Q: How can a nanobody grip a site where acidic side chains, which prefer water, lie among greasy ones, which avoid it? The site belongs to a stress responsive protein from Thalassospira.

Target sequence: MIRHVVLLQFSGVTKPDDIKDVLGAIKANAVATPGMVGFAGGKNLQGGGLNQGFTHCYTLDFVDAKARDAYLDRLDNDETCWRLSDMTVGGLGGILSMNIDVTDITSSE

Starting nanobody: QVQLQESGGGLVQAGGSLRLSCAASGSISSNAMMGWYRQAPGKQREFVAISYRKRSSYAGSVKGRFTISRDNAKNTVYLQMNSLEPEDTAVYYCNVEGLFRSYWGQGTQVTVSA

The predicted pose of the binder on its target:
Amino acid sequence: MIRHVVLLQFSGVTKPDDIKDVLGAIKANAVATPGMVGFAGGKNLQGGGLNQGFTHCYTLDFVDAKARDAYLDRLDNDETCWRLSDMTVGGLGGILSMNIDVTDITSSE
Amino acid sequence: QVQLQESGGGLVQAGGSLRLSCAASGSISSNAMMGWYRQAPGKQREFVAISYRKRSSYAGSVKGRFTISRDNAKNTVYLQMNSLEPEDTAVYYCNVEGLFRSYWGQGTQVTVSA
């Protein structure tokens, strides 16, 4: 199972309704993608410490890399999703992402 | 679904010019970073030029000789290469950076003879 993790540093001038619209489009593209099995997200509850300025997080779970790639292709063709790059601090620099193969990394040690 | 097709490579004499084109299939956003990299035999792939939000950036070795341009209506990026030198001989690759992944073309050969 592949988990796609996205951390977002929305700028202070970004309106809450605009955040809702973009995350809604991201969710809609996820729901439309065969092999997407989970979506979760929300505001960062950590108001200080090592939050690195990130305000929001969402995750997507995919059965395999093919499903994840199909989703990413849909996303890159959605102009509403591209608004994300106008809403974060430093444009694309306010977005941090990773993809993991969901395993228990402690189970074989 | 996003596929990149380069064209415009070939053989040219030193001092000559070529124009490379890269058409992206699908409907990639005009806000995507699009650019060119090159790889000479036995060397690592190196940055050549990138276009992002009406800004352009170049490797020092090509600045002033190469110009990147973009036609968002055709979803196409161009590389105008002037004053070509034998050291410019390489396979040139188109690159598009999506929100969360990279897309690469198959490459086009550019050969500059003395």
């Amino acid at each position: 199972m592949i988990r796609h993790v996205v951390l977002l540093q929305f700028s202070g001038v970004t309106k809450p309704d605009d955040i809702k619209d973009v995350l809604g489009a991201i969710k809609a593209n996820a729901v439309a993608t065969p092999g997407m099995v989970g979506f979760a997200g929300g505001k960062n509850l950590q108001g200080g410490g090592l939050n690195q300025g990130f305000t929001h997080c969402y995750t997507l779970d995919f059965v395999d890399a093919k499903a994840r790639d199909a989703y990413l292709d849909r996303l890159d063709n959605d102009e509403t999703c591209w608004r994300l790059s106008d809403m974060t601090v430093g444009g694309l620099g306010g977005i941090l992402s990773m993809n993991i193969d969901v395993t228990d990394i402690t189970s074989s040690e | 679904q996003v596929q990149l097709q380069e064209s415009g490579g070939g053989l040219v004499q030193a001092g000559g010019s070529l124009r490379l084109s890269c058409a992206a299939s699908g409907s990639i956003s005009s806000n995507a970073m699009m650019g060119w990299y090159r790889q000479a035999p036995g060397k690592q792939r190196e940055f050549v030029a990138i276009s992002y939000r009406k800004r352009s950036s170049y490797a020092g070795s090509v600045k002033g000789r190469f110009t990147i341009s973009r036609d968002n209506a055709k979803n196409t990026v161009y590389l105008q290469m002037n004053s070509l030198e034998p050291e410019d001989t390489a396979v040139y690759y188109c690159n598009v950076e999506g929100l969360f992944r990279s897309y690469w073309g198959q490459g086009t050969q550019v050969t500059v003879s003395a």

A: It has to bury nonpolar surface without leaving charges stranded. Every structure and outcome here comes from a structural model, so each is plausible but unconfirmed by measurement. Numbering is sequential along each chain, not by an antibody scheme. Each candidate is compared with the baseline, the best design so far. Initially that is the starting nanobody, which has no reliable placement on the target.

Q: What do S29T in CDR1 and F100Y in CDR3 do?

A: The predicted effect is negative. Threonine adds a methyl group and tyrosine a hydroxyl, but neither design docks convincingly, so contacts cannot explain the difference.

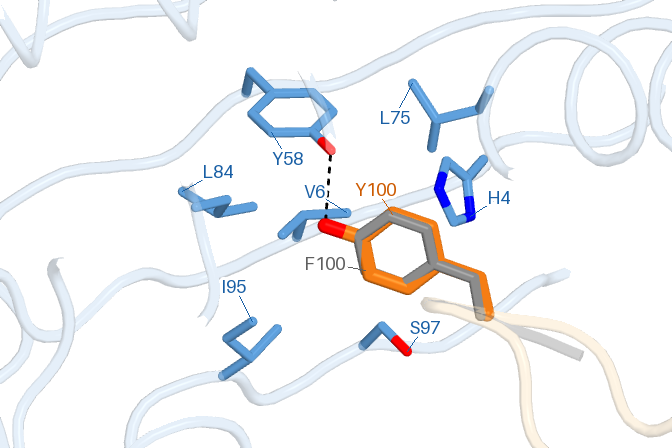
F100Y is shown with the old side chain gray, the new one orange, and target residues including His4, Val6 and Tyr58 blue. Dashes in these pictures mark polar contacts in a single prediction; only those that persist from model to model count as bonds in the text.

Q: What about isoleucine in both loops, N31I and F100I?

A: This candidate is predicted to bind worse. An amide and an aromatic ring become branched hydrocarbons, and the placement remains too uncertain to say why that hurts.

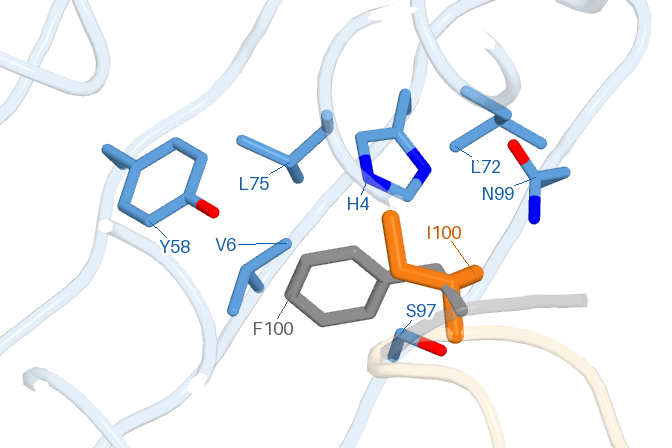
F100I is shown with target His4, Val6, Leu72 and Leu75.

Q: And E97L with Y103M, both in CDR3?

A: The pair is computed to be unfavorable. It trades an acid and a phenol for nonpolar chains, again with no dependable interface to interpret.

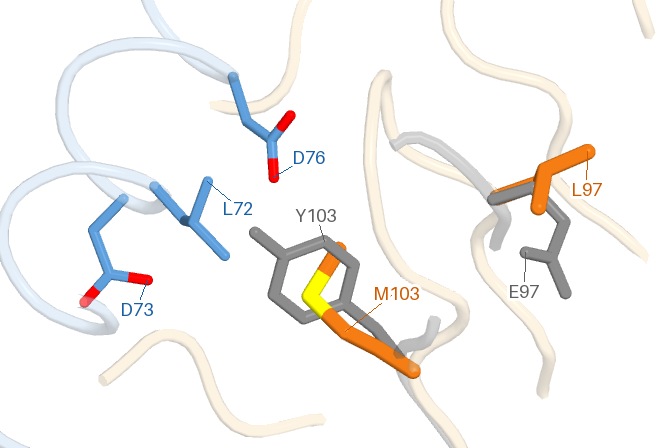
E97L and Y103M appear with target Leu72, Asp73 and Asp76.

Q: How do S29H and S30R in CDR1 fare?

A: They are predicted to strengthen binding, and this candidate becomes the baseline. A defined pose emerges: binder His29 hydrogen-bonds to target Glu79 and rests against it and Trp82, while binder Arg30 forms a salt bridge with the same glutamate. The longer side chains plausibly reach an acid that the serines cannot, though neither substitution can be credited alone.

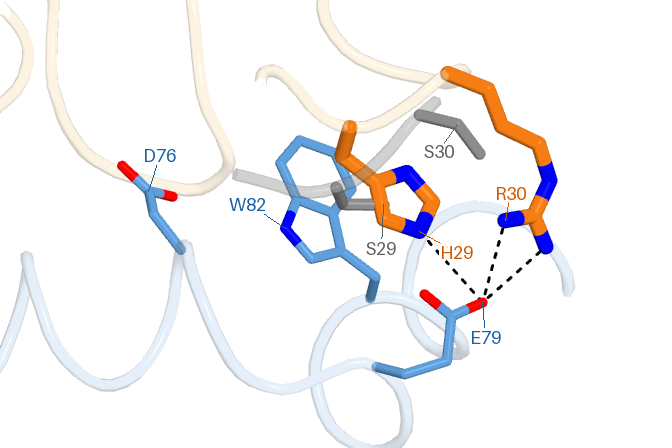
S29H and S30R appear with target Asp76, Glu79 and Trp82.

Q: From there, what happens with N31D and F100V?

A: The candidate is predicted to bind far worse, and its pose becomes uncertain. In the baseline, binder Asn31 lies against target Trp82 and hydrogen-bonds to Asp86, while binder Phe100 sits in a pocket of target His4, Val6, Leu72, Leu75, Ile95 and Ser97. An acid near Asp86 together with a smaller pocket residue may be more than this particular baseline can absorb.

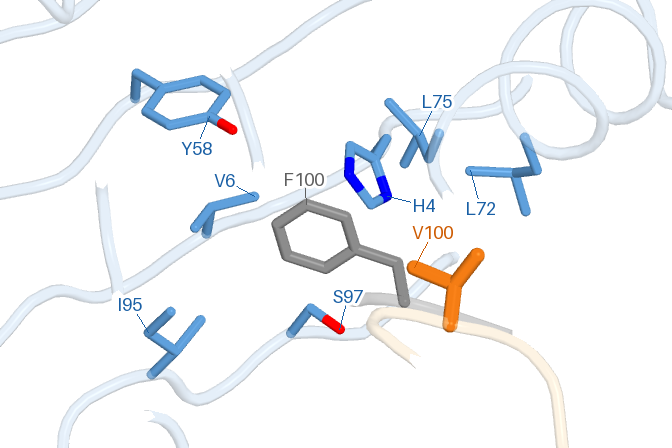
F100V is shown with target His4, Val6, Leu72, Leu75 and Ile95.

Q: What about N31S with L99F in CDR3?

A: The predicted effect is strongly negative, with no reliable docking. Binder Leu99 normally nestles against target Cys81 and Trp82, its backbone hydrogen-bonded to Asp76. A rigid ring may fit poorly there, and serine may be too short to replace the asparagine's contacts.

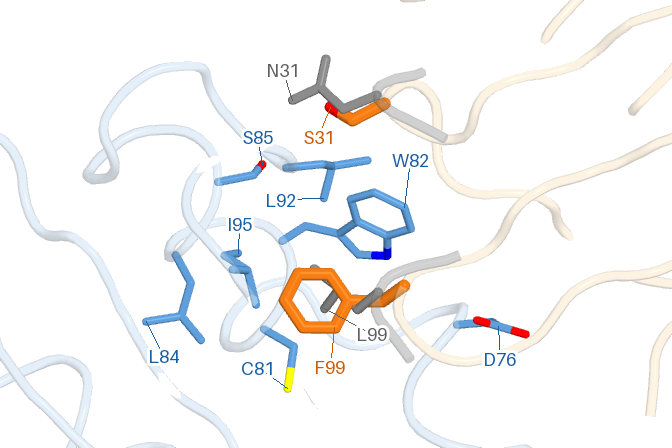
L99F and N31S appear with target Asp76, Cys81, Trp82 and Ser85.

Q: And Y52E in CDR2 with F100W?

A: Together they are predicted to be roughly neutral, so the baseline stays. Binder Tyr52 contacts target Leu92 and hydrogen-bonds to its backbone, whereas glutamate finds no lasting partner. Binder Trp100 stays in the pocket, giving up target Ile95 and Ser97 but adding a backbone hydrogen bond to Asp76. Elsewhere, binder Arg101 gains a salt bridge to target Asp69, while binder Arg53 loses one to Asp86. These and other shifts seem to cancel.

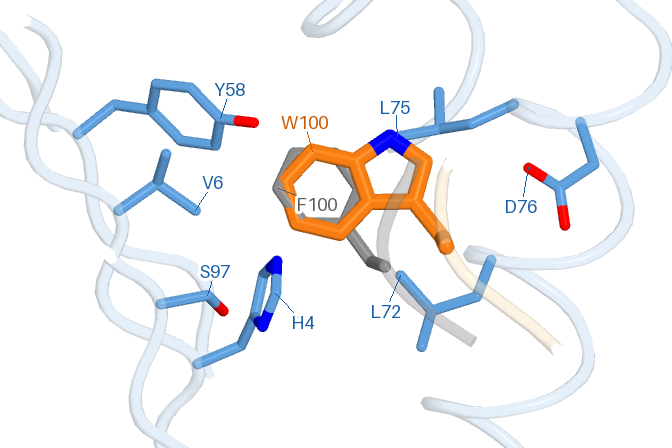
F100W is shown with target His4, Val6, Leu72, Leu75 and Asp76.

Q: What if Y52L accompanies F100V?

A: That is predicted to weaken binding, and no clear pose remains. Both aromatic rings give way to smaller side chains, perhaps loosening the hold on target Leu92 and the pocket at once.

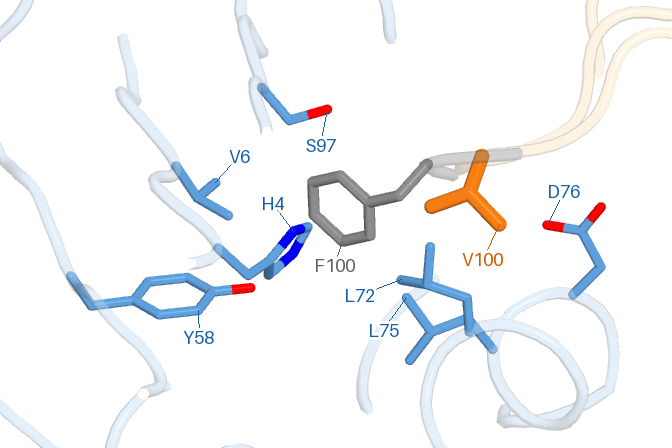
F100V appears with target His4, Val6, Leu72 and Leu75.

Q: How about N31W with R101Q in CDR3?

A: These are computed to be highly unfavorable, leaving the placement unresolved. Binder Arg101 lies along target Asp69 and Leu72 and pairs with Asp73. Neutral glutamine cannot keep that salt bridge, and tryptophan may crowd target Trp82.

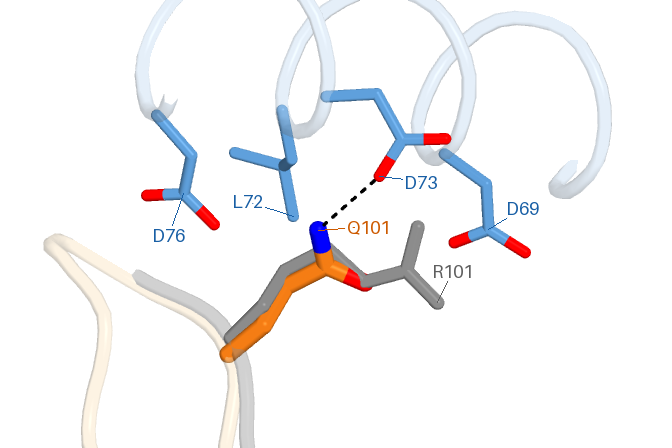
R101Q is shown with target Asp69, Leu72, Asp73 and Asp76.

Q: What do G98D and F100M do in CDR3?

A: They are predicted to be very harmful, and the docking becomes unreliable. Binder Gly98 only grazes target Asp76, Trp82 and Leu92, so aspartate would probably meet a like charge and greasy neighbors. Methionine also replaces the pocket's ring with a flexible chain, so the blame cannot be divided.

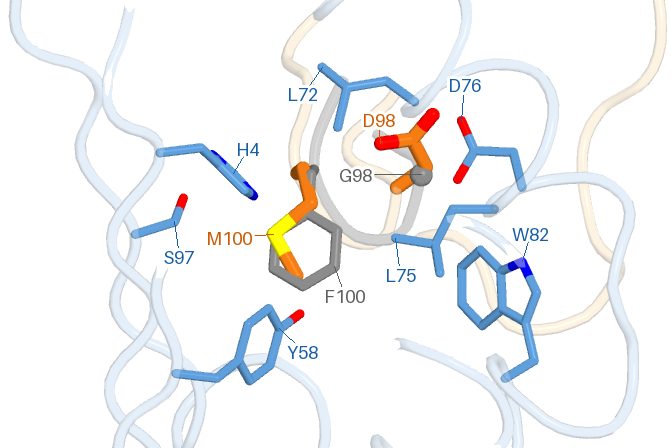
G98D and F100M appear with target Leu72, Leu75, Asp76 and Trp82.

Q: And E97R with G98F in the same loop?

A: This candidate is predicted to bind better and becomes the baseline. Binder Glu97 and Gly98 merely brush the target. Now Arg97 lies against target Leu92 and hydrogen-bonds to the backbones of Leu92 and Ile95, while binder Phe98 presses on target Asp76 and Trp82. Binder Arg101 also gains a salt bridge to Asp76, although binder Leu99 loses its backbone bond there. Filling underused space and replacing an acid with a base likely both suit this site.

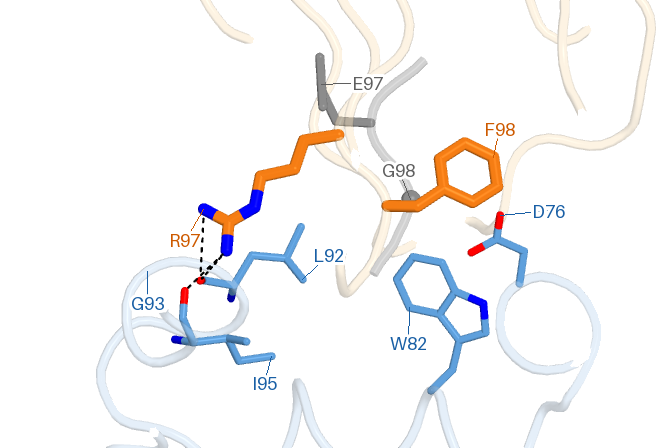
E97R and G98F appear with target Asp76, Trp82, Leu92 and Ile95.

Q: What about A32F in CDR1 with L99E?

A: They are predicted to weaken binding greatly, with no trustworthy pose. Binder Ala32 only skims target Trp82 and Leu92, but there may be no room for a ring. Glutamate would also put a charge where leucine covers target Cys81 and Trp82.

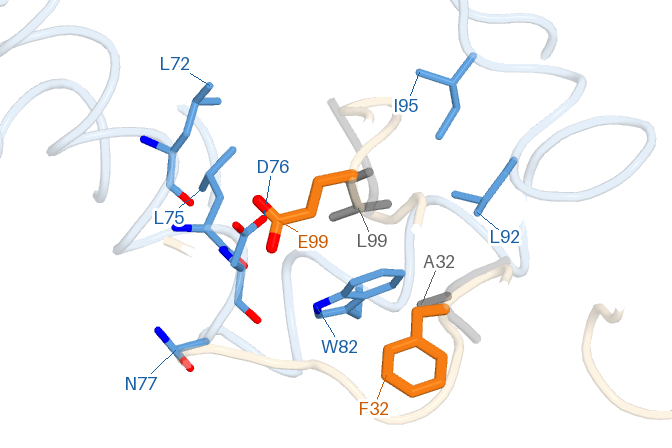
A32F and L99E are laid onto the earlier design's pose, with target Leu75, Asp76, Trp82 and Leu92.

Q: How does F98P fare with F100V?

A: The predicted effect is negative. Binder Pro98 still touches target Asp76 and Trp82, but binder Arg101 loses its salt bridge to Asp76. Binder Val100 gives up target Leu72, Leu84 and Ile95, while binder Leu99 gains contacts with Leu75 and Asp76. Proline may be reshaping the loop unhelpfully.

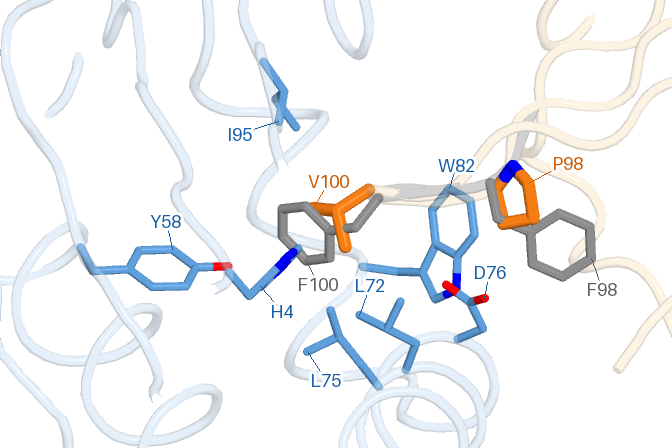
F98P and F100V appear with target His4, Leu75, Asp76 and Trp82.

Q: What happens with R30S in CDR1 and R53K in CDR2?

A: The substitutions are predicted to be harmless but bring no clear gain, so the baseline stands. Binder Lys53 keeps arginine's salt bridge to target Asp86 and hydrogen bond to the Ser85 backbone. Binder Ser30 loses the bridge to target Glu79, suggesting that it is dispensable here.

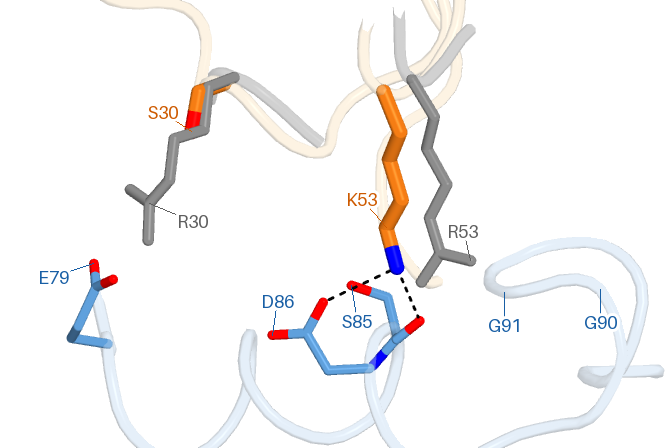
R30S and R53K appear with target Glu79, Ser85 and Asp86.

Q: What do N31D and F100V do on this baseline?

A: Here they are computed to be favorable, and both are carried forward. Binder Asp31 keeps asparagine's contact with target Trp82 but sits near the like charge of Asp86. Binder Val100 retains target His4, Val6, Leu75 and a backbone hydrogen bond to Ser97, while losing Leu72, Leu84 and Ile95. These contacts do not explain the gain. The same pair is predicted to be very harmful without binder Arg97 and Phe98, which may steady the loop enough to accommodate it.

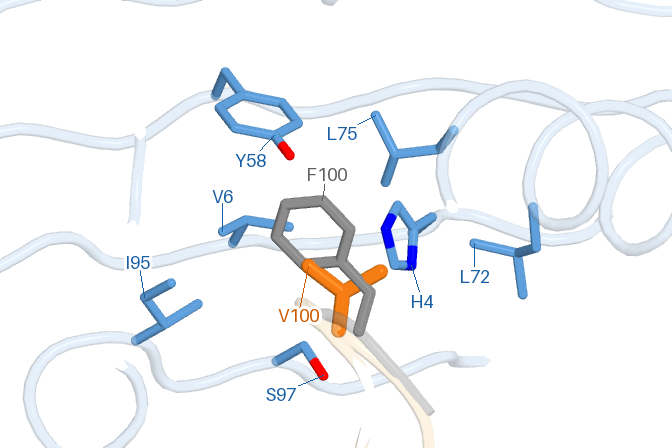
F100V is shown with target His4, Val6, Leu75 and Ser97.

Q: And L99R with V100M?

A: That candidate is predicted to bind much worse, and it has no settled pose. Arginine brings charge to leucine's place against target Cys81 and Trp82, and methionine may fit the pocket less neatly than valine.

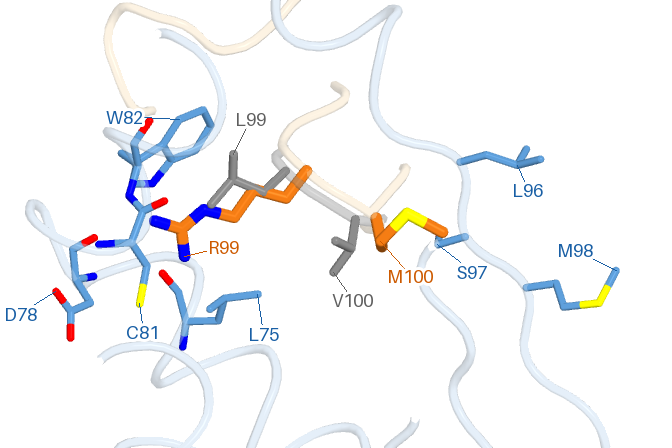
L99R and V100M are laid onto the earlier design's pose, with target Leu75, Cys81, Trp82 and Ser97.

Q: Which design is best overall?

A: The one carrying S29H, S30R, N31D, E97R, G98F and F100V. It is predicted to bind far better than the start, with a confidently modelled interface.

Final sequence: QVQLQESGGGLVQAGGSLRLSCAASGSIHRDAMMGWYRQAPGKQREFVAISYRKRSSYAGSVKGRFTISRDNAKNTVYLQMNSLEPEDTAVYYCNVRFLVRSYWGQGTQVTVSA

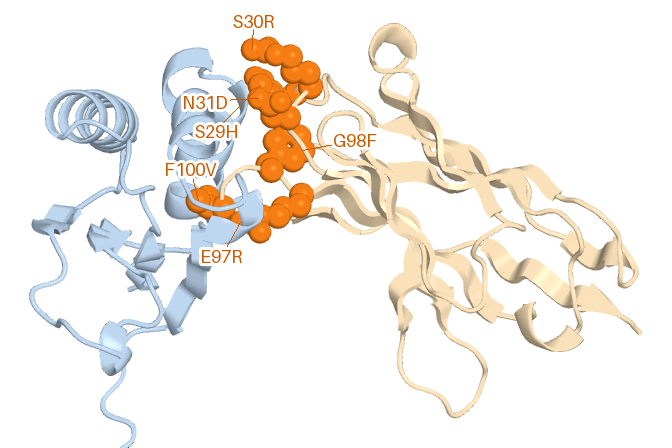
The whole final complex shows the target in pale blue, the binder in pale orange, and side chains that differ from the start as orange spheres.

Q: So what does this target want from a binder?

A: The predictions favor a nonpolar CDR3 core: Phe98 and Leu99 against target Trp82, and Val100 beside target His4, Val6 and Leu75. Around it they favor hydrogen-bond donors and positive charges. Binder Arg97 and Tyr52 engage the backbone of target Leu92, binder Arg101 meets target Asp73 and Asp76, and arginine or lysine at binder position 53 meets target Asp86. Binder His29 and the apparently replaceable Arg30 face target Glu79.

They disfavor candidates with charge or a ring at binder position 99, aspartate or proline at 98, methionine at 100, large rings at 31 or 32, or glutamine at 101. Because the substitutions come in pairs, each of these preferences is an inference. They also depend on context: the predictions favor Asp31 with Val100 only once Arg97 and Phe98 are in place.